Mutating a minibinder against a bacterial Up-regulated in Daf-2 domain-containing protein

The target is a bacterial Up-regulated in Daf-2 domain-containing protein, or possibly one domain of it.

Target sequence: MATHQKASIEIVNNWGGTLLSVSVAHKYSDEYKNDHSWENIMNGESTSSTMVDFNTGWLTTGRDWWVVTWIDDKGDTYITDPMNFRGIVDFLERIGSDIAEPVAAISAWVATGSPEPTSKAIAAAVAVTSAVTKRFLNSEGTNGYKQHILREEDKNGPTKIIIKKGEIEFQSNSGTSTTGFRKM

Starting minibinder: MTNKEKAKEIIEKRGGKYKKEKKKLVEKLKNANDEELLSVLSALVDTVDYDDDEDFKDFFEVLYLLIEELQ

Computed backbone of the complex, before any changes:
Amino acid sequence: MATHQKASIEIVNNWGGTLLSVSVAHKYSDEYKNDHSWENIMNGESTSSTMVDFNTGWLTTGRDWWVVTWIDDKGDTYITDPMNFRGIVDFLERIGSDIAEPVAAISAWVATGSPEPTSKAIAAAVAVTSAVTKRFLNSEGTNGYKQHILREEDKNGPTKIIIKKGEIEFQSNSGTSTTGFRKM
Amino acid sequence: MTNKEKAKEIIEKRGGKYKKEKKKLVEKLKNANDEELLSVLSALVDTVDYDDDEDFKDFFEVLYLLIEELQ
């Protein structure tokens, strides 16, 4: 007796600077997987919405799991890490040298001091956050994921993922939760 | 060799799960302007075999080479 639901997701940038890219992965147990990327989000802005899938019904036991990856206007890459999971640290250490060259386009823009990101910087940022996020979404299990449960009333308004310097907040009609993050 | 030629070699050497999709993207690179190049970069993310560490690593090398081609 499961009812398929959809909820809208948007990013709110309260980081204190421009986010060149934000990518989000959501999975509802092994049944639904969703990901989306946004680019060039100015401080204080909210993005367009994307939809994610989940189930409700009084016999459902599925859970919603999330990863958020973003690159800021200093060229630094971040990922949610709710439990200081050792696997996230090991992953970041392994790929850090792999992303260094694409991130160089971002660093070149940062060095100009211009408030407007270049097409190169944006393309690099989107590709990096998207690929890292998809790597996690492709994994089995939920190690390193943030749990934020969606409920039936969440179909009626956006769930906001609020990116700020102290923590990442998941704000739904049904409730709010928070998580820490880690720089890559 | 040019960055496009280097990127083409890396994309083609892996073959594997998304070989057909990768071949189509290589063909688009030949005469790509900046808008078309951005389109290829966007599509390449979806041709990565995320279970293959070497394919994942190669993607970032290709990304770097092609980003350097943008104006």
């Amino acid at each position: 007796m499961a009812t398929h639901q959809k909820a809208s997701i948007e990013i709110v940038n309260n980081w204190g600077g421009t986010l060149l890219s934000v990518s989000v992965a959501h999975k509802y147990s092994d049944e639904y997987k969703n990901d989306h990327s946004w680019e060039n989000i100015m401080n204080g802005e909210s993005t367009s919405s994307t939809m994610v899938d989940f189930n409700t019904g009084w016999l459902t036991t599925g859970r919603d799991w999330w990863v958020v990856t973003w690159i800021d206007d200093k060229g630094d890459t971040y990922i949610t890490d709710p439990m200081n999971f050792r696997g996230i640290v090991d992953f970041l250490e392994r790929i850090g040298s792999d992303i260094a060259e694409p991130v160089a386009a971002i660093s070149a823009w940062v060095a100009t001091g211009s408030p407007e990101p270049t097409s190169k910087a944006i393309a690099a940022a989107v590709a990096v956050t998207s690929a890292v996020t998809k790597r996690f979404l492709n994994s089995e299990g939920t190690n390193g994921y943030k749990q934020h449960i969606l409920r039936e009333e969440d179909k009626n308004g956006p769930t906001k993922i609020i990116i700020k310097k102290g923590e990442i907040e998941f704000q739904s009609n049904s409730g709010t939760s928070t998580t820490g993050f880690r720089k890559m | 060799m040019t960055n496009k030629e280097k990127a083409k070699e890396i994309i083609e050497k892996r073959g594997g799960k998304y070989k057909k999709e990768k071949k189509k993207l290589v063909e688009k690179l030949k005469n790509a302007n900046d808008e078309e190049l951005l389109s290829v970069l966007s599509a390449l993310v979806d041709t990565v075999d995320y279970d293959d560490d070497e394919d994942f690593k190669d993607f970032f090398e290709v990304l770097y080479l092609l980003i350097e081609e943008l104006q």

Every structure and binding effect described here is computed, and none is measured.

The first design carries Tyr50Glu, and predicted binding is greatly reduced. In the parent, the binder's Tyr50 sits in a loop and rests against the target's Ala131, Lys134, Arg135 and Asn138, with a backbone hydrogen bond to Arg135. Glutamate might seem a good partner for lysine and arginine, but no reliable binding pose emerges with it. The starting sequence remains the parent.

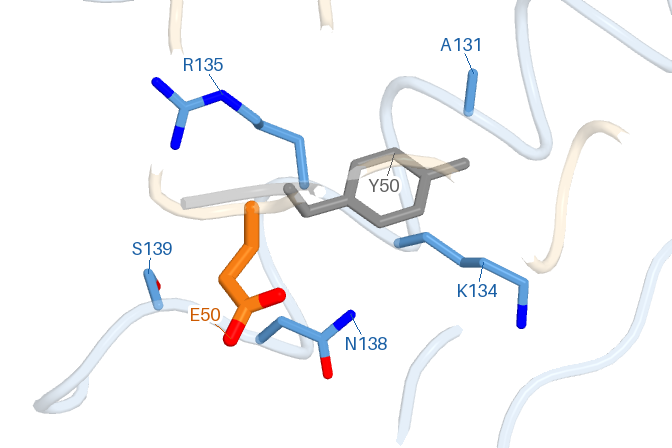
Tyr50Glu near the target's Ala131, Lys134, Arg135 and Asn138, with the old side chain in gray, the new one in orange and target residues in blue. Here and below, any dashes link polar atoms that lie close in one sampled model; only those that persist from model to model count as bonds in the text.

With Tyr50Gly, predicted binding is essentially unchanged. Glycine gives up the ring's contacts but keeps the backbone hydrogen bond to the target's Arg135. The binder's Val48 now meets Lys134, Arg135 and Asn138, which may compensate for the missing ring and for some packing lost at binder Val45 and Phe60. The parent keeps its tyrosine.

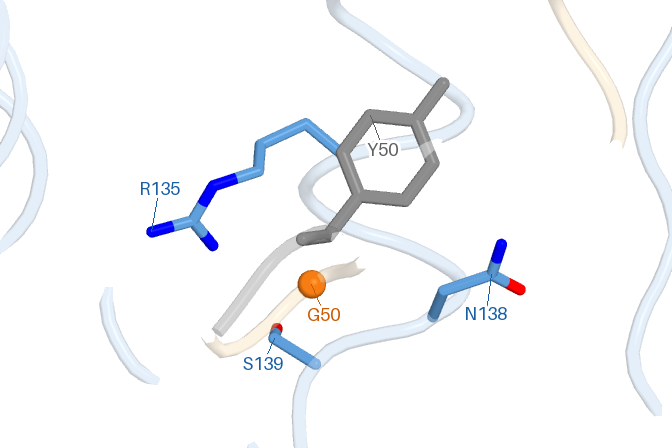
Tyr50Gly beside the target's Arg135, Asn138 and Ser139, with the parent superimposed on the new pose.

Phe59Ile, in the binder's fourth helix, is computed to be strongly unfavorable. Phenylalanine lies against the target's Ala131, whereas isoleucine makes no lasting contact, and binder Tyr50 loses its hydrogen bond to Arg135. Alanine's side chain is tiny, so the binder probably needs the ring's reach to cover it.

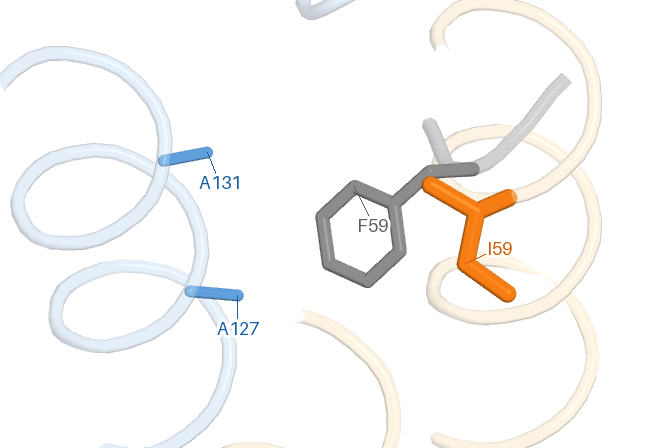
Phe59Ile with the target's Ala127 and Ala131.

One turn earlier in that helix, Phe56Val is expected to give a weaker binder. The ring contacts the target's Ile95, Ala131 and Arg135, while valine only grazes Ile95 and Asp98. Valine is hydrophobic too, but seems too small to fill this space.

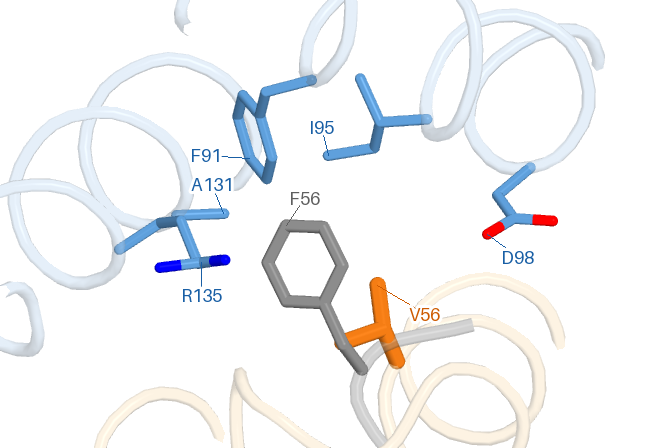
Phe56Val among the target's Phe91, Ile95, Asp98, Ala131 and Arg135.

Predicted affinity is higher with Tyr64Phe, also in the fourth helix. Both rings sit against the target's Glu101 and Pro102, and binder Ile67 gains a contact with Ala123. Removing the hydroxyl may spare the cost of partly burying a polar group, though the similar contacts leave the cause open. This design becomes the parent.

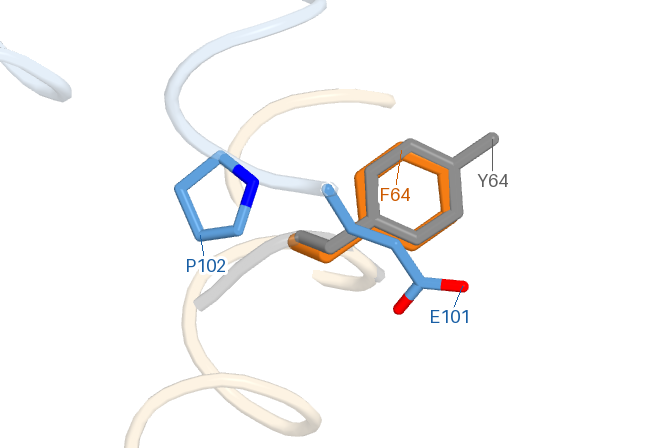
Tyr64Phe next to the target's Glu101 and Pro102.

Back in the loop, Asp51Trp sharply lowers predicted affinity. The parent's aspartate only brushes the target's Asn138. With tryptophan the binder shifts: position 51 makes a backbone hydrogen bond to Arg135, while binder Tyr50 loses its own, along with its contacts to Ala131 and Lys134. The bulky ring appears to upset the way the loop sits.

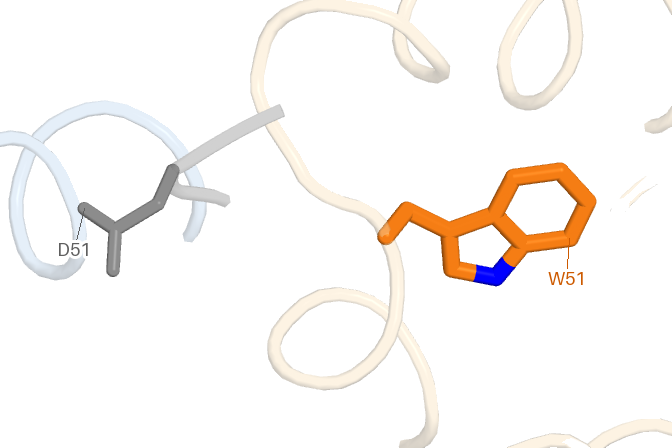
Asp51Trp with the parent superimposed on the new pose and no target residue near enough to be drawn.

Tyr50Phe is expected to be a much weaker binder. Only a hydroxyl is removed from the ring that lies along the target's Ala131, Lys134, Arg135 and Asn138, yet the binder has no dependable pose. It is tempting to call the hydroxyl essential, but glycine lacks it too and was tolerated in the earlier parent. The contacts do not explain this pattern.

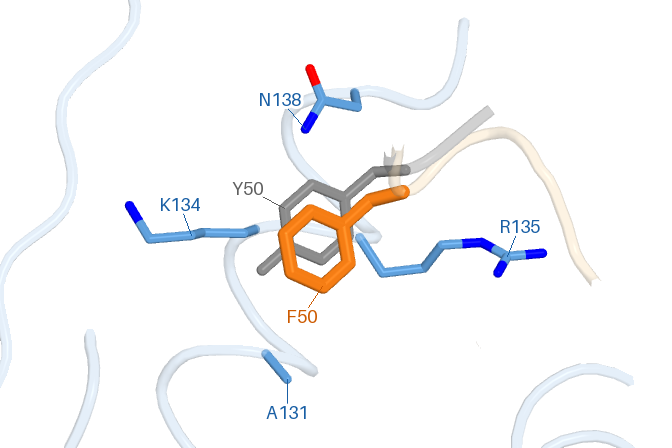
Tyr50Phe with the target's Ala131, Lys134, Arg135 and Asn138.

Glu68Pro, near the end of the fourth helix, is computed to be favorable. Glutamate has only a glancing contact with the target's Lys120, and proline has no steady partner. Elsewhere, Asp34 in the binder's third helix forms a salt bridge with Lys120 and binder Leu38 settles against the same lysine, while Phe56, Phe60 and Leu63 give up some packing. Proline usually disrupts helices, and here it may reshape the tip so that the third helix can engage Lys120. The parent now carries Tyr64Phe + Glu68Pro.

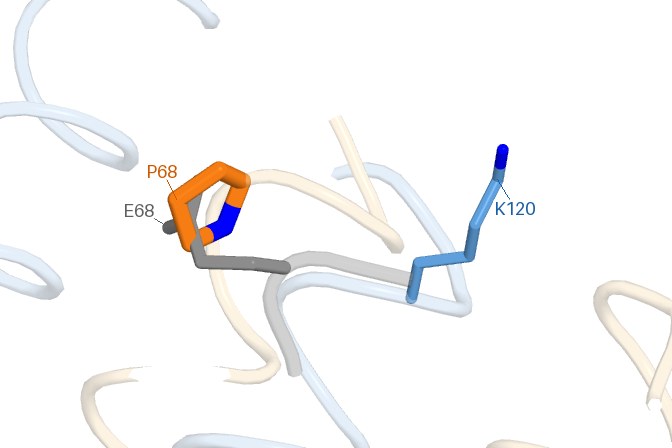
Glu68Pro and the target's Lys120.

Predicted binding is severely reduced by Leu63Phe. Leucine sits midway along the fourth helix, against the target's Pro102, and with phenylalanine no convincing complex is found. A larger, rigid ring plausibly cannot fit between the binder and the target's helices.

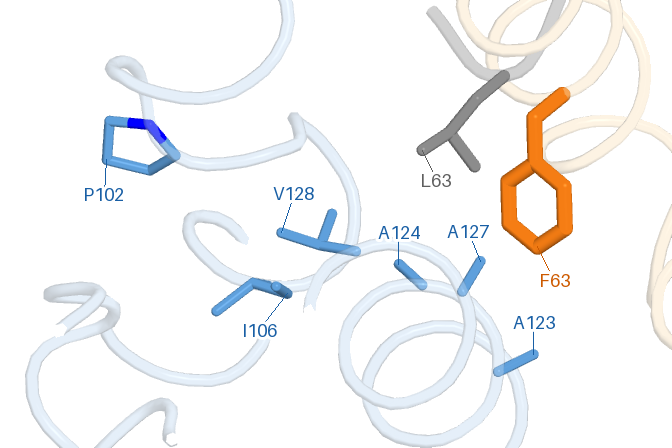
Leu63Phe among the target's Pro102, Ile106, Ala123, Ala124, Ala127 and Val128.

For Lys57Asp, predicted affinity is far lower. Lysine extends from the fourth helix to lie against the target's Asp98. Aspartate still touches that residue, but puts one negative charge close to another, and repulsion is the likely cause.

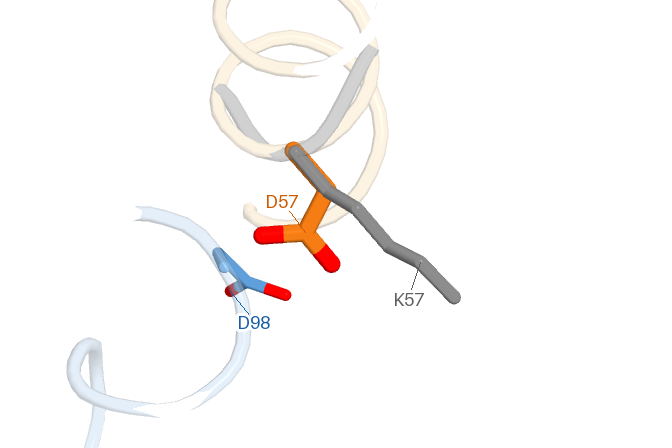
Lys57Asp beside the target's Asp98.

Asp46Pro, in the third helix, leaves predicted binding about the same. This aspartate formed a salt bridge with the target's Lys134 in the starting design, but hardly reaches it in the current parent, so there seems little to lose. Proline makes no stable contact, and binder Tyr50 adds a backbone hydrogen bond to Asn138. The mutation is not carried forward.

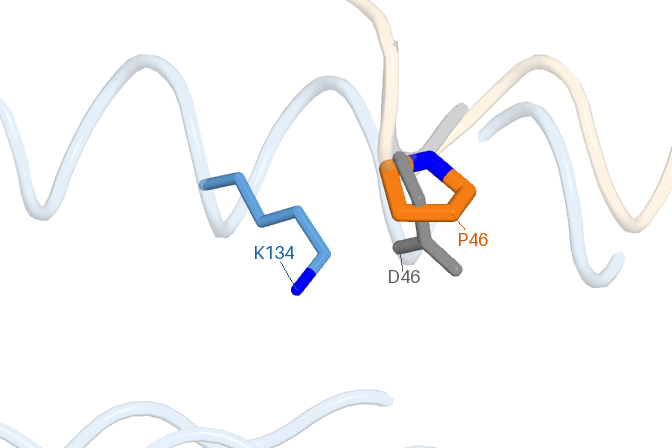
Asp46Pro near the target's Lys134.

The design with Asp51Tyr is expected to bind much more weakly. Aspartate just skims the target's Arg135 and Asn138, yet tyrosine leaves the binder without a well-defined pose. Together with the tryptophan result, this suggests that the loop needs aspartate's small size, charge or shape, despite its slight contact with the target.

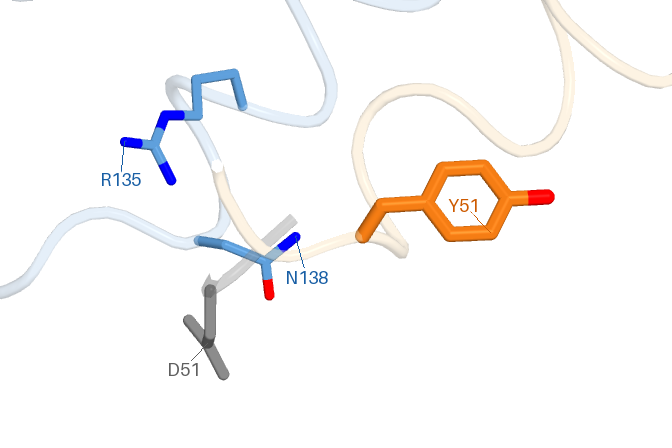
Asp51Tyr superimposed on the parent's pose, with the target's Arg135 and Asn138.

At the end of the fourth helix, Leu70Tyr is computed to be unfavorable. Leucine nestles against the target's Trp109 and Lys120 and makes a backbone hydrogen bond to Lys120. Tyrosine contacts Ala105 instead, and binder Gln71 loses touch with Trp109. The larger side chain seems to pull the binder's tip out of place.

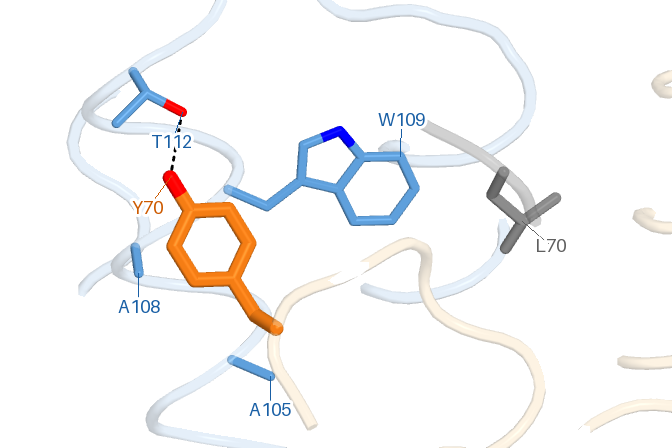
Leu70Tyr with the target's Ala105, Ala108, Trp109 and Thr112, the parent superimposed on the new pose.

Predicted binding is reduced with Asp53Gln, at the start of the fourth helix. Aspartate's salt bridge to the target's Arg135 is replaced by hydrogen bonds to Asp98 and Arg135. Farther away, binder Asp34 and Leu38 lose Lys120, and Leu37 moves in. Neutral hydrogen bonds may be a poor trade for the lost charge pairs.

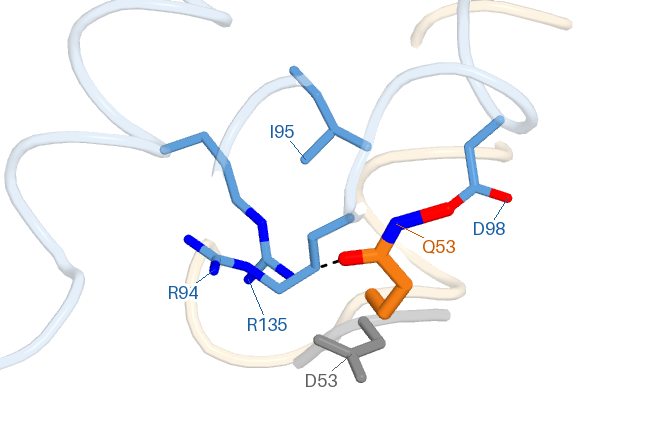
Asp53Gln among the target's Arg94, Ile95, Asp98 and Arg135.

Asp34Glu, in the third helix, makes no appreciable difference to predicted affinity. Both acids lie against the target's Lys120 and form a salt bridge with it, so the flexible lysine apparently accommodates either length. The parent keeps aspartate.

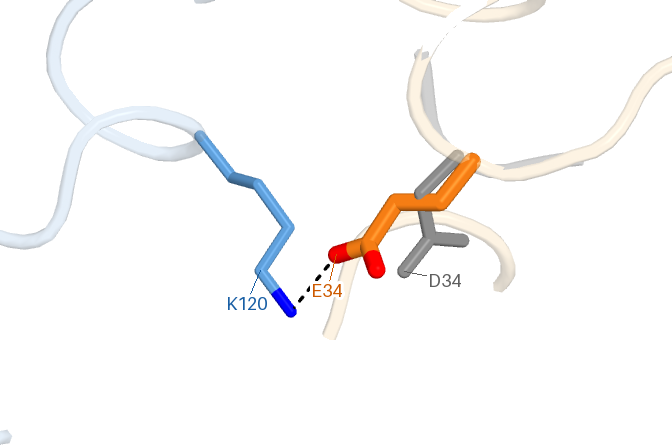
Asp34Glu with the target's Lys120.

The best design overall is Tyr64Phe + Glu68Pro. It is expected to be a much stronger binder than the starting sequence, and its interface is modelled with confidence.

Final sequence: MTNKEKAKEIIEKRGGKYKKEKKKLVEKLKNANDEELLSVLSALVDTVDYDDDEDFKDFFEVLFLLIPELQ

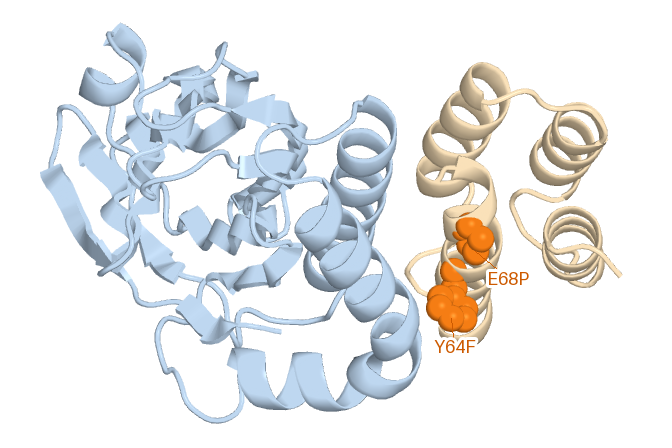
The whole final complex, with the target in pale blue, the binder in pale orange and the side chains that differ from the start as orange spheres.

For this target, the predictions favor a hydrophobic helix face laid across Ile95, Ile99, Pro102, Val128 and Ala131 and extending to Trp109. On the binder, they prefer phenylalanine to a smaller branched residue at 56 and 59, phenylalanine to tyrosine at 64, and leucine to an aromatic at 63 and 70. Binder Val45, Phe60 and Ile67 also contribute packing, though they were never mutated. Proline at 68 appears to help indirectly.

Around that core, the predictions favor complementary charges: binder Asp53 for the target's Arg135, Lys57 beside Asp98, and either acid at 34 for Lys120. The binder's loop does best with Asp51 retained and with tyrosine at 50, where glycine was also tolerated. The choices to avoid are glutamate or phenylalanine at 50, a bulky aromatic at 51, and a negative charge facing the target's Asp98.